The target is a protein from Microvirga ossetica annotated as an antibiotic biosynthesis monooxygenase, and the sequence used here may be just one domain of it.

Target sequence: MYSAMALHVGLVQLGGASMAMAQDGPGKGYAQVPNGAISIVAEVRAKSGKEAELRDVTLPLVQLVRGDPKNLVYFLQENRETPGHFIFYEIFPTQADFEAHNAMPYVQEWFARLPALADGGVKVMRMEVLPGLGK

The binder is a 119-residue nanobody, numbered sequentially along its chain rather than by an antibody scheme.

Starting sequence: EVQLVESGGGVVQPGGSLRLSCAASGSGLIPLIMAWYRQAPGKQRELVALITSSLRIISADSVKGRFTISRVNAKDTVYLQMNSLRPEDTALYYCYMFGLRGGYFNQYWGQGTLVTVSS

Predicted starting complex, target first:
């Protein structure tokens, strides 16, 4: 069973009012990302004529991956100017957690579909999340 | 180019053992996930066992307690120790590798090695 793994932060009491940090928007989740977390920028491009099909087989990953308790951030993005051009933005606490994510059957099955749907492989940059000021 | 070189298949009686091995090679290759899949006649290919470079393991329920996957990262080699073999384990066993090469994730398959469990 997979549950949505939205970033959660506790309520913050400011004066006499409660305020839900990070639940109000993406910028409120900064405290959930540990120093030195691995960030992934991955890119896949549909073959001509396969843009909608690639989108359709890729979209289900969002809910499945966010169900992984080790996944901290997962955004599937499509280029507004170029249909079928997708960027994944992902954060995991460690390289080992990212490897375990890639080992999940639903991820492996997705990769197996790509030769028919995408030009080339999945380009990947493994990035380090740099610390913010005062954190 | 990437090559997966498999060995260890053969004919064995029920209750017997076999050890499969598979070495991955290729310029610029970083093997991240190595695995064994199998395909019996008339069946779909199925995962047998998978191991990450951090040695995390996923195994099919049908082989737990009987098959052990391991790897030696320095040799880019994965092994499958198969004990207590049964006739239903008869299949073509494929080495699989998911890796990085040239900044890209790719999947690679071996040619397969036949395991036959029969009297």
């Amino acid at each position: 069973m997979y549950s949505a793994m939205a970033l959660h932060v506790g309520l913050v009491q400011l004066g006499g009012a409660s305020m839900a940090m990070a639940q109000d928007g993406p910028g409120k989740g900064y405290a959930q990302v540990p120093n030195g977390a691995i960030s992934i920028v991955a890119e896949v491009r549909a073959k001509s004529g396969k843009e909608a099909e690639l989108r359709d087989v890729t979209l289900p990953l969002v809910q499945l991956v966010r169900g992984d308790p080790k996944n901290l951030v997962y955004f599937l993005q499509e280029n507004r100017e170029t249909p079928g051009h997708f960027i994944f933005y992902e954060i995991f606490p460690t390289q080992a957690d990212f490897e375990a994510h890639n080992a999940m059957p639903y991820v492996q099955e997705w990769f197996a579909r790509l030769p028919a749907l995408a030009d080339g492989g999945v380009k990947v940059m493994r990035m380090e999340v740099l610390p913010g000021l005062g954190k | 180019e990437v090559q997966l070189v498999e060995s260890g298949g053969g004919v064995v009686q029920p209750g017997g053992s076999l050890r499969l091995s598979c070495a991955a090679s290729g310029s610029g290759l970083i093997p991240l996930i190595m695995a064994w899949y199998r395909q019996a006649p008339g069946k779909q290919r199925e995962l047998v066992a998978l191991i990450t470079s951090s040695l995390r393991i996923i195994s099919a329920d049908s082989v737990k307690g009987r098959f052990t996957i391991s790897r030696v990262n320095a040799k880019d080699t994965v092994y499958l120790q198969m004990n207590s073999l049964r006739p239903e384990d008869t299949a073509l066993y494929y080495c699989y590798m998911f890796g990085l090469r040239g900044g890209y994730f790719n999947q690679y398959w071996g040619q397969g090695t036949l395991v036959t469990v029969s009297s």

The target's site combines a helical stretch, from Gln95 to Ala112, with a nearby loop and strand, from Gly120 to Arg126. The nanobody's CDR1 and CDR2 loops lie against the helical part, while CDR3 reaches both parts.

Every structure and outcome here is computed, and none has been confirmed by experiment. Each mutant is built from and compared with the incumbent, the best design so far. All substitutions are in the binder.

## Positions 58, 102 and 105

If we swap in Ile58Lys, Gly102Asp and Phe105Tyr, does the binder hold the target any differently?

Prediction: Yes, its hold weakens.

Lys58 gives up isoleucine's packing on target Ala103, and Asp102 only grazes target Lys123. Tyr105 keeps its backbone hydrogen bond to target Val122 and its contacts with target Phe98 and Val124, but stops packing on Phe111 and Val122. Lost nonpolar contact may explain the drop, though no single substitution can be blamed.

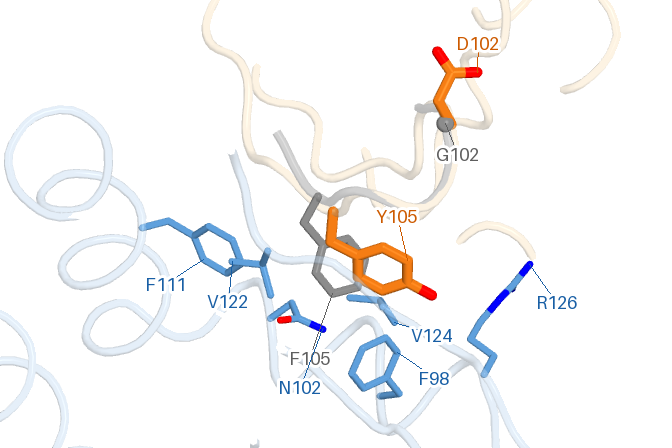
Phe105Tyr and Gly102Asp near target Phe98, Phe111, Val122 and Val124, with old side chains in gray, new ones in orange and target residues in blue. In every panel, a dashed line is a polar contact in that particular model; only those that persist from model to model count as bonds in the text.

## Position 105

Would Phe105Tyr alone make the binder better?

Prediction: Probably not; it looks far worse.

Both rings pack on target Phe98, Phe111, Val122 and Val124, with the same backbone bond, so the contacts don't explain the loss. Placing a hydroxyl in such greasy surroundings may carry a cost.

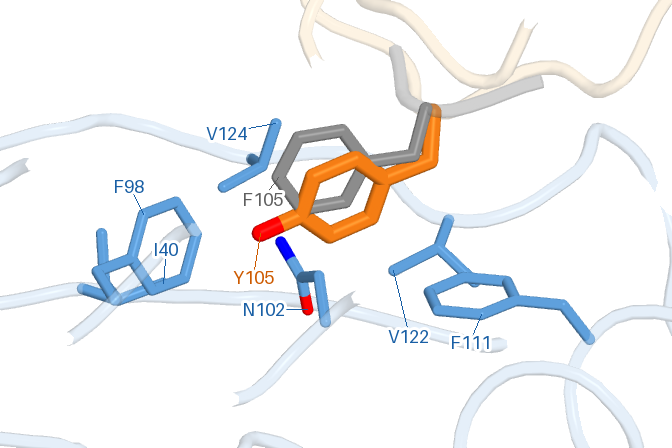
Phe105Tyr among target Phe98, Phe111, Val122 and Val124.

## Positions 96, 105 and 107

Does Tyr96Asn with Phe105Ile and Gln107Tyr give a stronger binder, a weaker one or no change?

Prediction: A much weaker binder.

Asn96 loses tyrosine's hydrogen bond and packing with target Gln108. The smaller Ile105 no longer packs on target Phe98 or Val122. Tyr107 packs on target Gln108 and Phe111 but drops the hydrogen bond to Ala112's backbone. Binder Tyr37 picks up a bond to Gln108, apparently too little to compensate, and CDR2 loses contacts too.

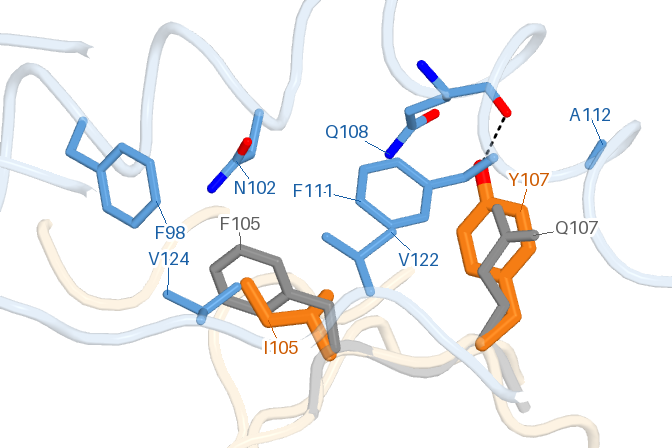
Phe105Ile and Gln107Tyr near target Phe98, Gln108, Phe111 and Ala112.

## Positions 54, 98 and 105

Do Ser54Asn, Phe98Leu and Phe105Trp change the binder's grip?

Prediction: Yes, it becomes far weaker.

The mutant has no reliable placement on the target. In the incumbent, Ser54 sits against target Ala96 and Glu99, and the binder's Phe98 and Phe105 both touch target Phe111. Shrinking one of those side chains while enlarging the other may spoil their shared fit.

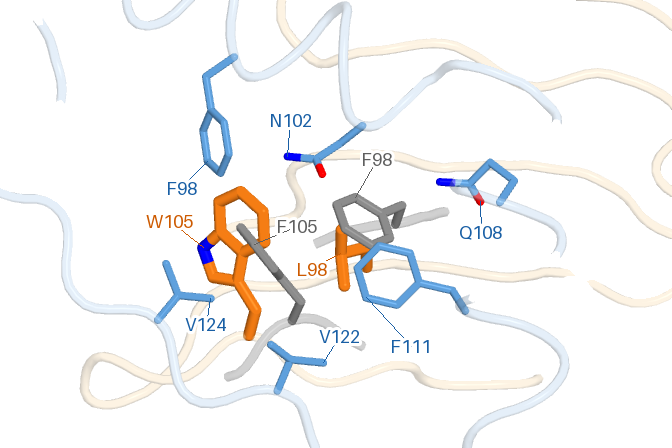
Phe105Trp and Phe98Leu near target Phe98, Asn102, Phe111 and Val124.

## Positions 53, 104 and 105

Would Ser53Asn, Tyr104Asn and Phe105Gly improve the binder?

Prediction: Probably not; it looks much worse.

No convincing complex emerges. Ser53 had hydrogen-bonded to target Glu99, and Tyr104 had lain along target Gly121, Val122 and Lys123. With Phe105 stripped of its side chain as well, CDR3 loses two neighbouring rings and presumably much of its packing surface.

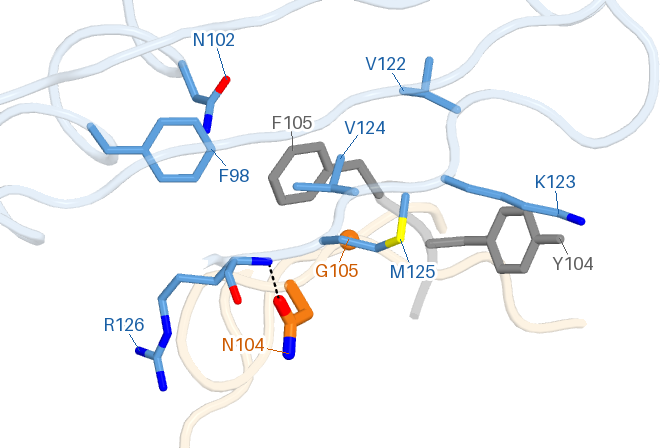
Phe105Gly and Tyr104Asn near target Phe98, Val122, Lys123 and Val124.

## Position 100

Where does Leu100Ile belong: stronger, weaker or unchanged?

Prediction: Stronger binder.

In CDR3, leucine only brushes target Val124 and Arg126, whereas isoleucine packs on both. The two are equally large, so branching closer to the backbone seems to suit this strand surface better. Binder Gln107 loses its hydrogen bond to target Ala112, yet the mutant becomes the incumbent.

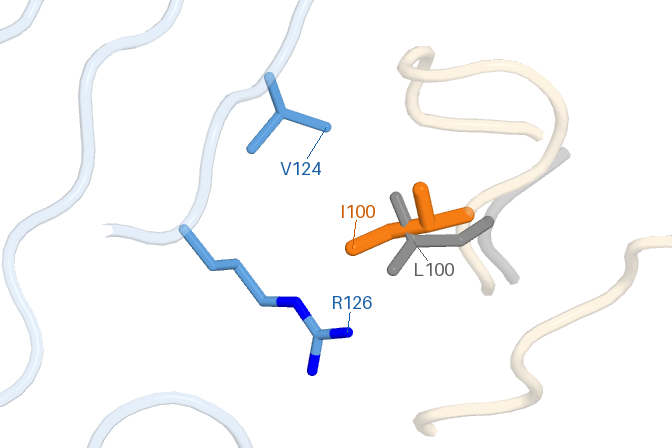
Leu100Ile beside target Val124 and Arg126.

## Position 98

If we swap in Phe98Tyr, does the binder hold on any differently?

Prediction: Yes, it loses much of its hold.

The ring still packs on target Asn102 and Phe111, and even adds a hydrogen bond to Asn102, so the contacts offer no explanation. One possibility is that the bond fails to repay the cost of taking the hydroxyl out of water.

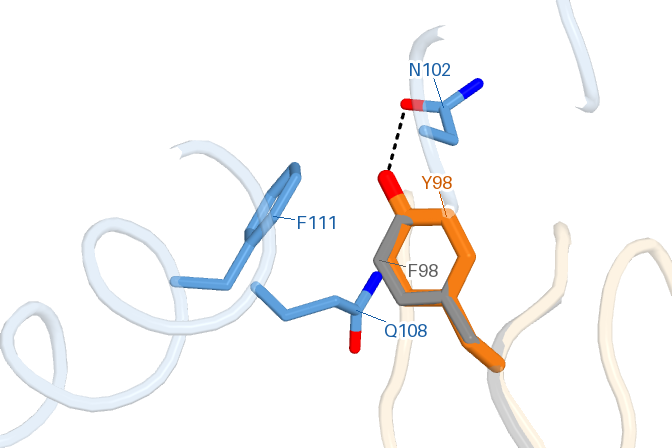
Phe98Tyr beside target Asn102, Gln108 and Phe111.

## Positions 103, 104 and 107

Would Gly103Tyr, Tyr104Asp and Gln107Ile make a better binder?

Prediction: Probably not; it looks far worse.

The binding position becomes uncertain. In the incumbent, Gly103 pairs backbone to backbone with target Val124, Tyr104 covers the adjoining target residues, and Gln107 rests on target Phe111. Trading Tyr104's ring for a short, charged side chain could undermine that pairing, but the other substitutions may contribute.

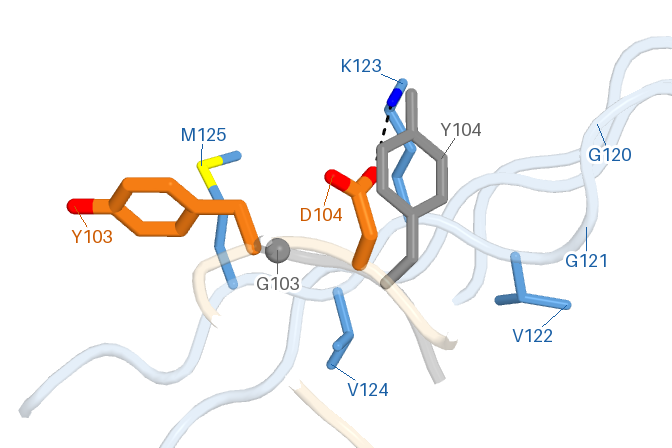
Gly103Tyr and Tyr104Asp along target Gly121, Val122, Lys123 and Val124.

## Position 100 again

Is Ile100Arg stronger, weaker or no different?

Prediction: Much weaker.

Isoleucine's packing on target Val124 and Arg126 gives way to a positive charge close to Arg126, which likely repels it. Binder Phe105 also stops packing on target Val122, although Gln107 regains its bond to target Ala112.

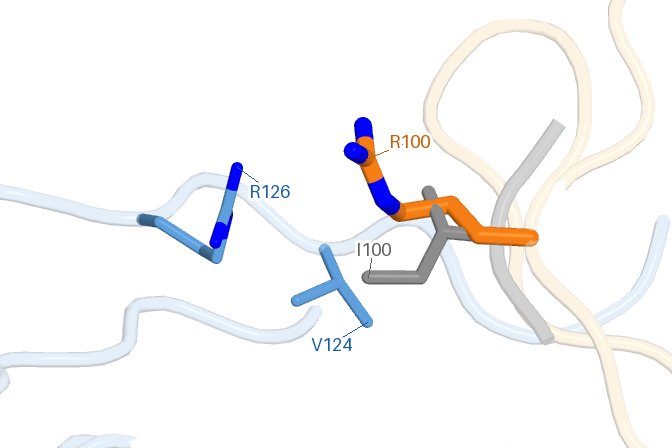
Ile100Arg beside target Val124 and Arg126.

## Positions 58, 105 and 107

With Ile58Lys, Phe105Tyr and Gln107Met, does the binder's hold change?

Prediction: Yes, it holds on better.

Position 58 remains marginal, skimming target Pro105 instead of Ala103, and Tyr105 keeps phenylalanine's contacts. Met107 packs on target Phe111 and Ala112, where glutamine packed only on Phe111. A flexible, nonpolar side chain plausibly suits that patch, but no mutant isolates it.

All three carry forward, including Tyr105, which fared badly alone in the starting design. A substitution's effect may depend on its company.

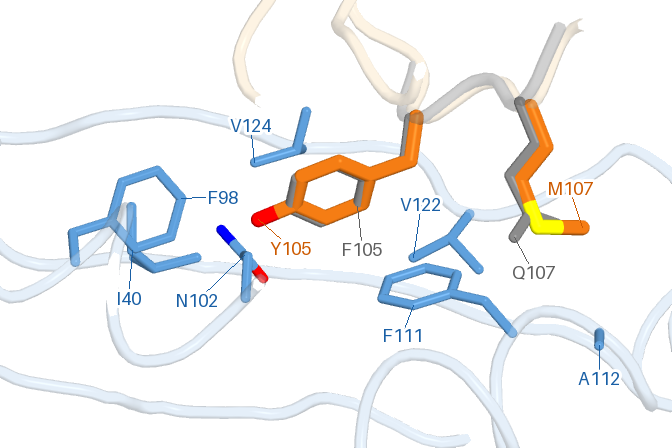
Phe105Tyr and Gln107Met near target Phe98, Phe111, Ala112 and Val124.

## Position 30

Would Ile30Arg make the binder better?

Prediction: Probably not; it looks much worse.

Ile30, in CDR1, makes only glancing contact with target Arg126, yet the mutant finds no dependable binding position. As at position 100, repulsion between arginines is a reasonable guess, though a change in the loop's shape is also possible.

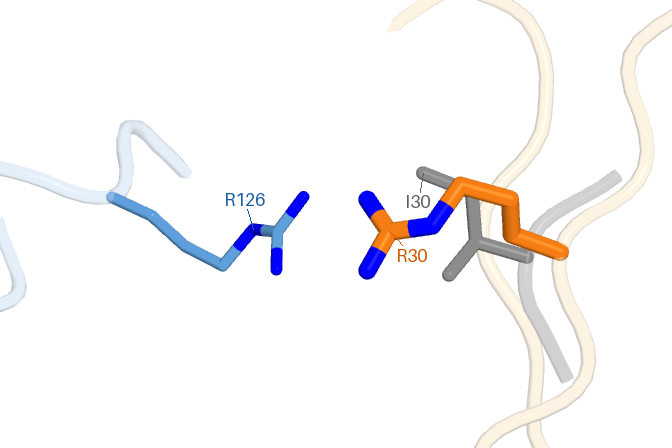
Ile30Arg near target Arg126, with the mutant laid onto the incumbent's pose.

## Positions 32, 53 and 104

Which bin fits Leu32Gly, Ser53Gln and Tyr104Ser together: stronger, weaker or no change?

Prediction: Weaker, by a wide margin.

The complex can't be modelled with confidence. Leu32 had lightly touched the target's helix, Ser53 had bonded to target Glu99, and Tyr104 had packed on target Val122 and Lys123. Every mutant so far that replaces Tyr104 ends this way, which suggests the ring matters, although it never changes alone.

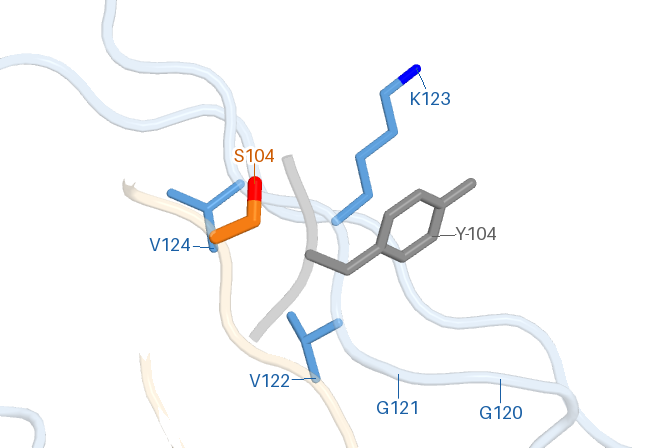
Tyr104Ser beside target Gly121, Val122 and Lys123.

## Positions 98 and 105

If we swap in Phe98Leu and Tyr105Ile, does the grip change?

Prediction: Yes, it loosens.

Leu98 preserves the packing on target Asn102 and Phe111. Ile105 keeps the backbone bond but loses packing on target Phe98 and Val122, as it did before, and binder Ser54 drops a hydrogen bond to target Glu99. Being nonpolar may not be enough here without a ring's reach.

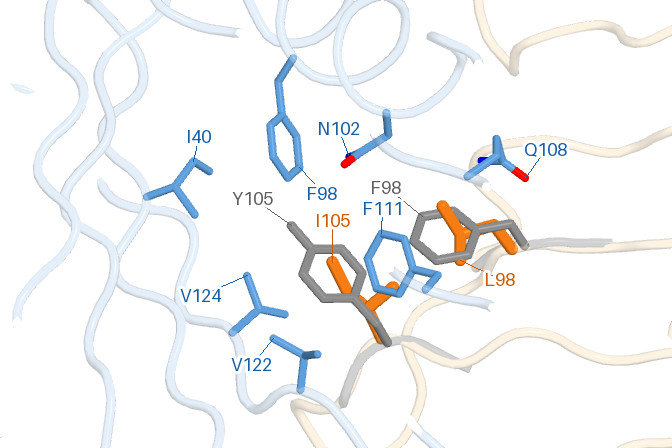
Tyr105Ile and Phe98Leu near target Phe98, Asn102, Phe111 and Val122.

## Position 105 again

Would Tyr105Lys improve the binder?

Prediction: Probably not; it looks worse.

Lysine keeps the backbone bond, packs on target Phe111 and Val124, and hydrogen-bonds to target Asn102. Like isoleucine, though, it stops packing on target Phe98 and Val122, suggesting that a slender chain can't fill the ring's space. Binder Ile100 also slips off target Val124, while Ile30 and Tyr104 gain some packing.

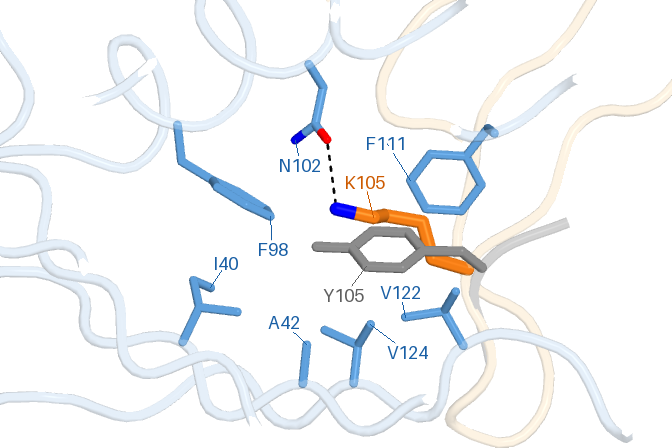
Tyr105Lys among target Phe98, Asn102, Phe111, Val122 and Val124.

## Position 103

Does Gly103Asn count as stronger, weaker or unchanged?

Prediction: Essentially unchanged.

The hydrogen bond to target Val124 runs between backbones, and asparagine preserves it without adding a side-chain contact. Elsewhere, binder Ile30 gains packing on target Arg126 and Ser53 loses its backbone bond to target Glu99. The incumbent keeps its glycine.

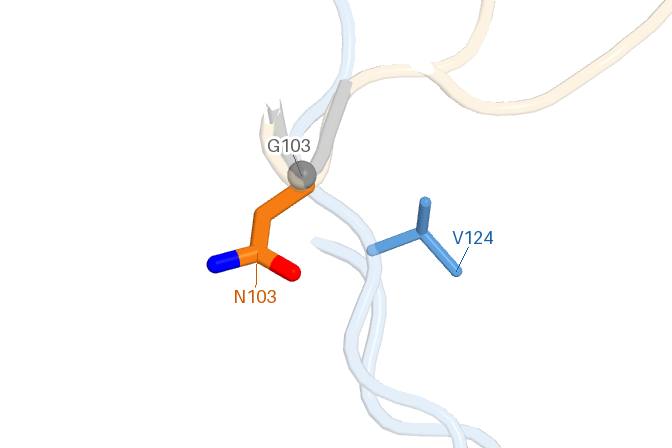
Gly103Asn beside target Val124.

## Positions 33, 96 and 98

Do Ile33Glu, Tyr96Ser and Phe98Gln alter the binder's hold?

Prediction: Yes, it weakens sharply.

No trustworthy arrangement appears. The original residues cover the helical surface: Ile33 on target Asn102 and Ala103, Tyr96 on Gln108, and Phe98 on Asn102 and Phe111. Charged or smaller polar replacements probably remove too much packing, and the glutamate may also be repelled by target Glu99.

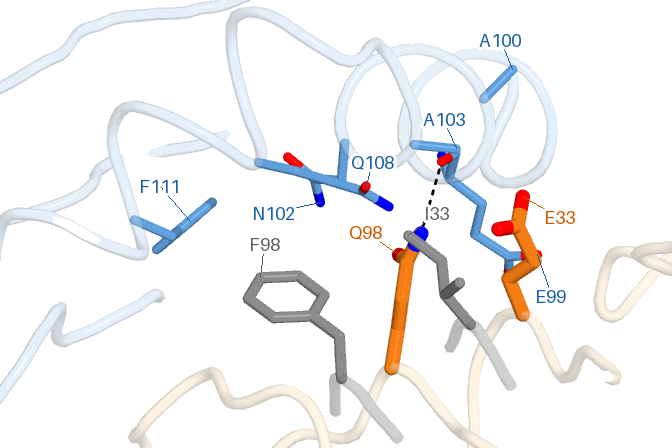
Ile33Glu and Phe98Gln near target Glu99, Asn102, Ala103 and Phe111.

## Positions 56 and 96

Would Arg56Tyr with Tyr96Asn make the binder better?

Prediction: Probably not; it looks far worse.

Arg56 forms a salt bridge with target Asp97 and packs on target Ala96 and Ala100. Uncharged tyrosine keeps none of this, and Asn96 again loses touch with target Gln108. Two anchors go at once, so their shares of the loss are unknown.

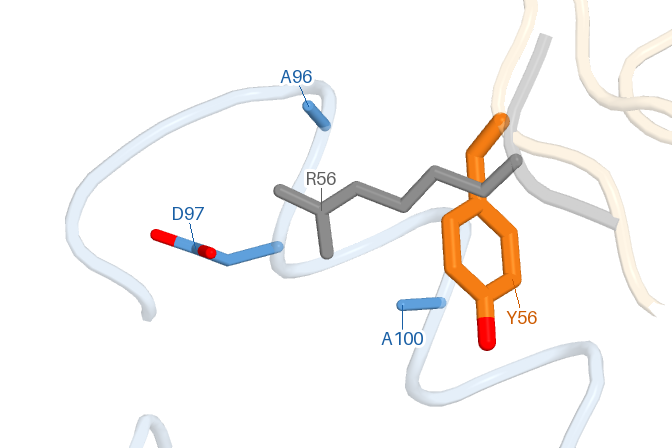
Arg56Tyr near target Ala96, Asp97 and Ala100.

## Positions 55 and 99

Do Leu55Gly and Gly99Ala give a stronger binder, a weaker one or no change?

Prediction: A stronger binder.

Neither position makes lasting contact with the target, before or after. Binder Ile30 gains packing on target Arg126 while Ser53 loses a hydrogen bond to target Glu99, which hardly accounts for the gain. Glycine may ease a turn in CDR2, or alanine may stiffen CDR3. Both carry forward.

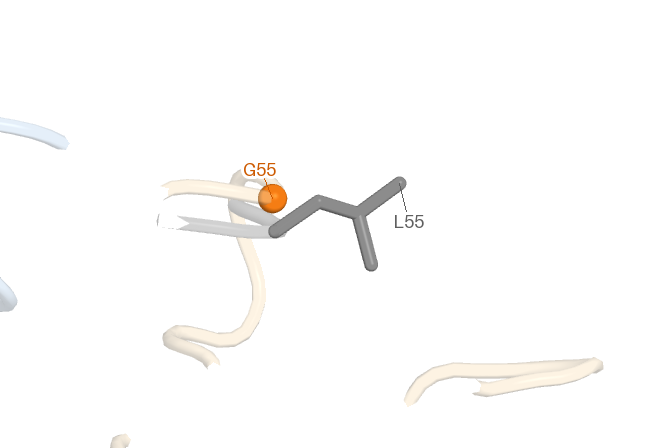
Leu55Gly, with no target residue close enough to be drawn.

## What this target wants

That last mutant is the best design overall, predicted to bind far better than the start and with a confidently modelled interface. It carries Leu55Gly, Ile58Lys, Gly99Ala, Leu100Ile, Phe105Tyr and Gln107Met.

Final sequence: EVQLVESGGGVVQPGGSLRLSCAASGSGLIPLIMAWYRQAPGKQRELVALITSSGRIKSADSVKGRFTISRVNAKDTVYLQMNSLRPEDTALYYCYMFAIRGGYYNMYWGQGTLVTVSS

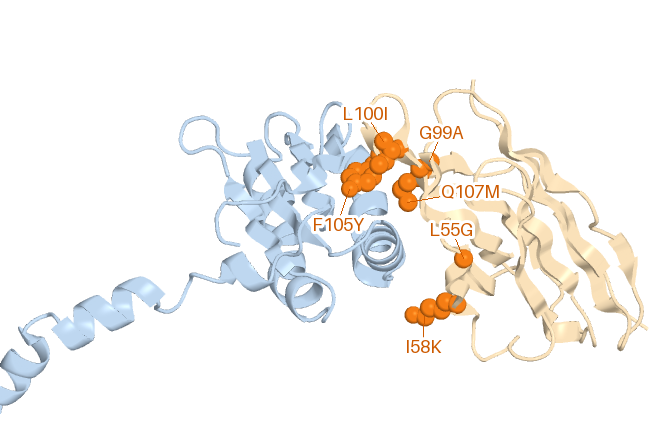
The final complex, with the target in pale blue, the binder in pale orange and side chains that differ from the start as orange spheres.

The predictions favor a CDR3 that pairs its backbone with target Val122 and Val124, through binder positions 105 and 103, and surrounds that pairing with nonpolar packing. Position 105 does best with a ring reaching target Phe98, Phe111, Val122 and Val124, though the choice between phenylalanine and tyrosine seems to depend on context. Isoleucine is favored at 100 and phenylalanine at 98, while 103 accepts glycine or asparagine. Tyr104 and Met107 also look useful, on evidence from combined substitutions only.

Along the helical surface, the favored designs keep binder Ile33 on target Asn102 and Ala103, Ser53 and Ser54 at Glu99, Arg56 against Asp97, and Tyr96 on Gln108.

The predictions argue against arginine at binder positions 30 and 100, near target Arg126, and against replacing the interface's rings with small or charged residues. They also caution against trading a good fit for an extra hydrogen bond: Tyr98 and Lys105 each gain one to target Asn102, and both are predicted to bind more weakly.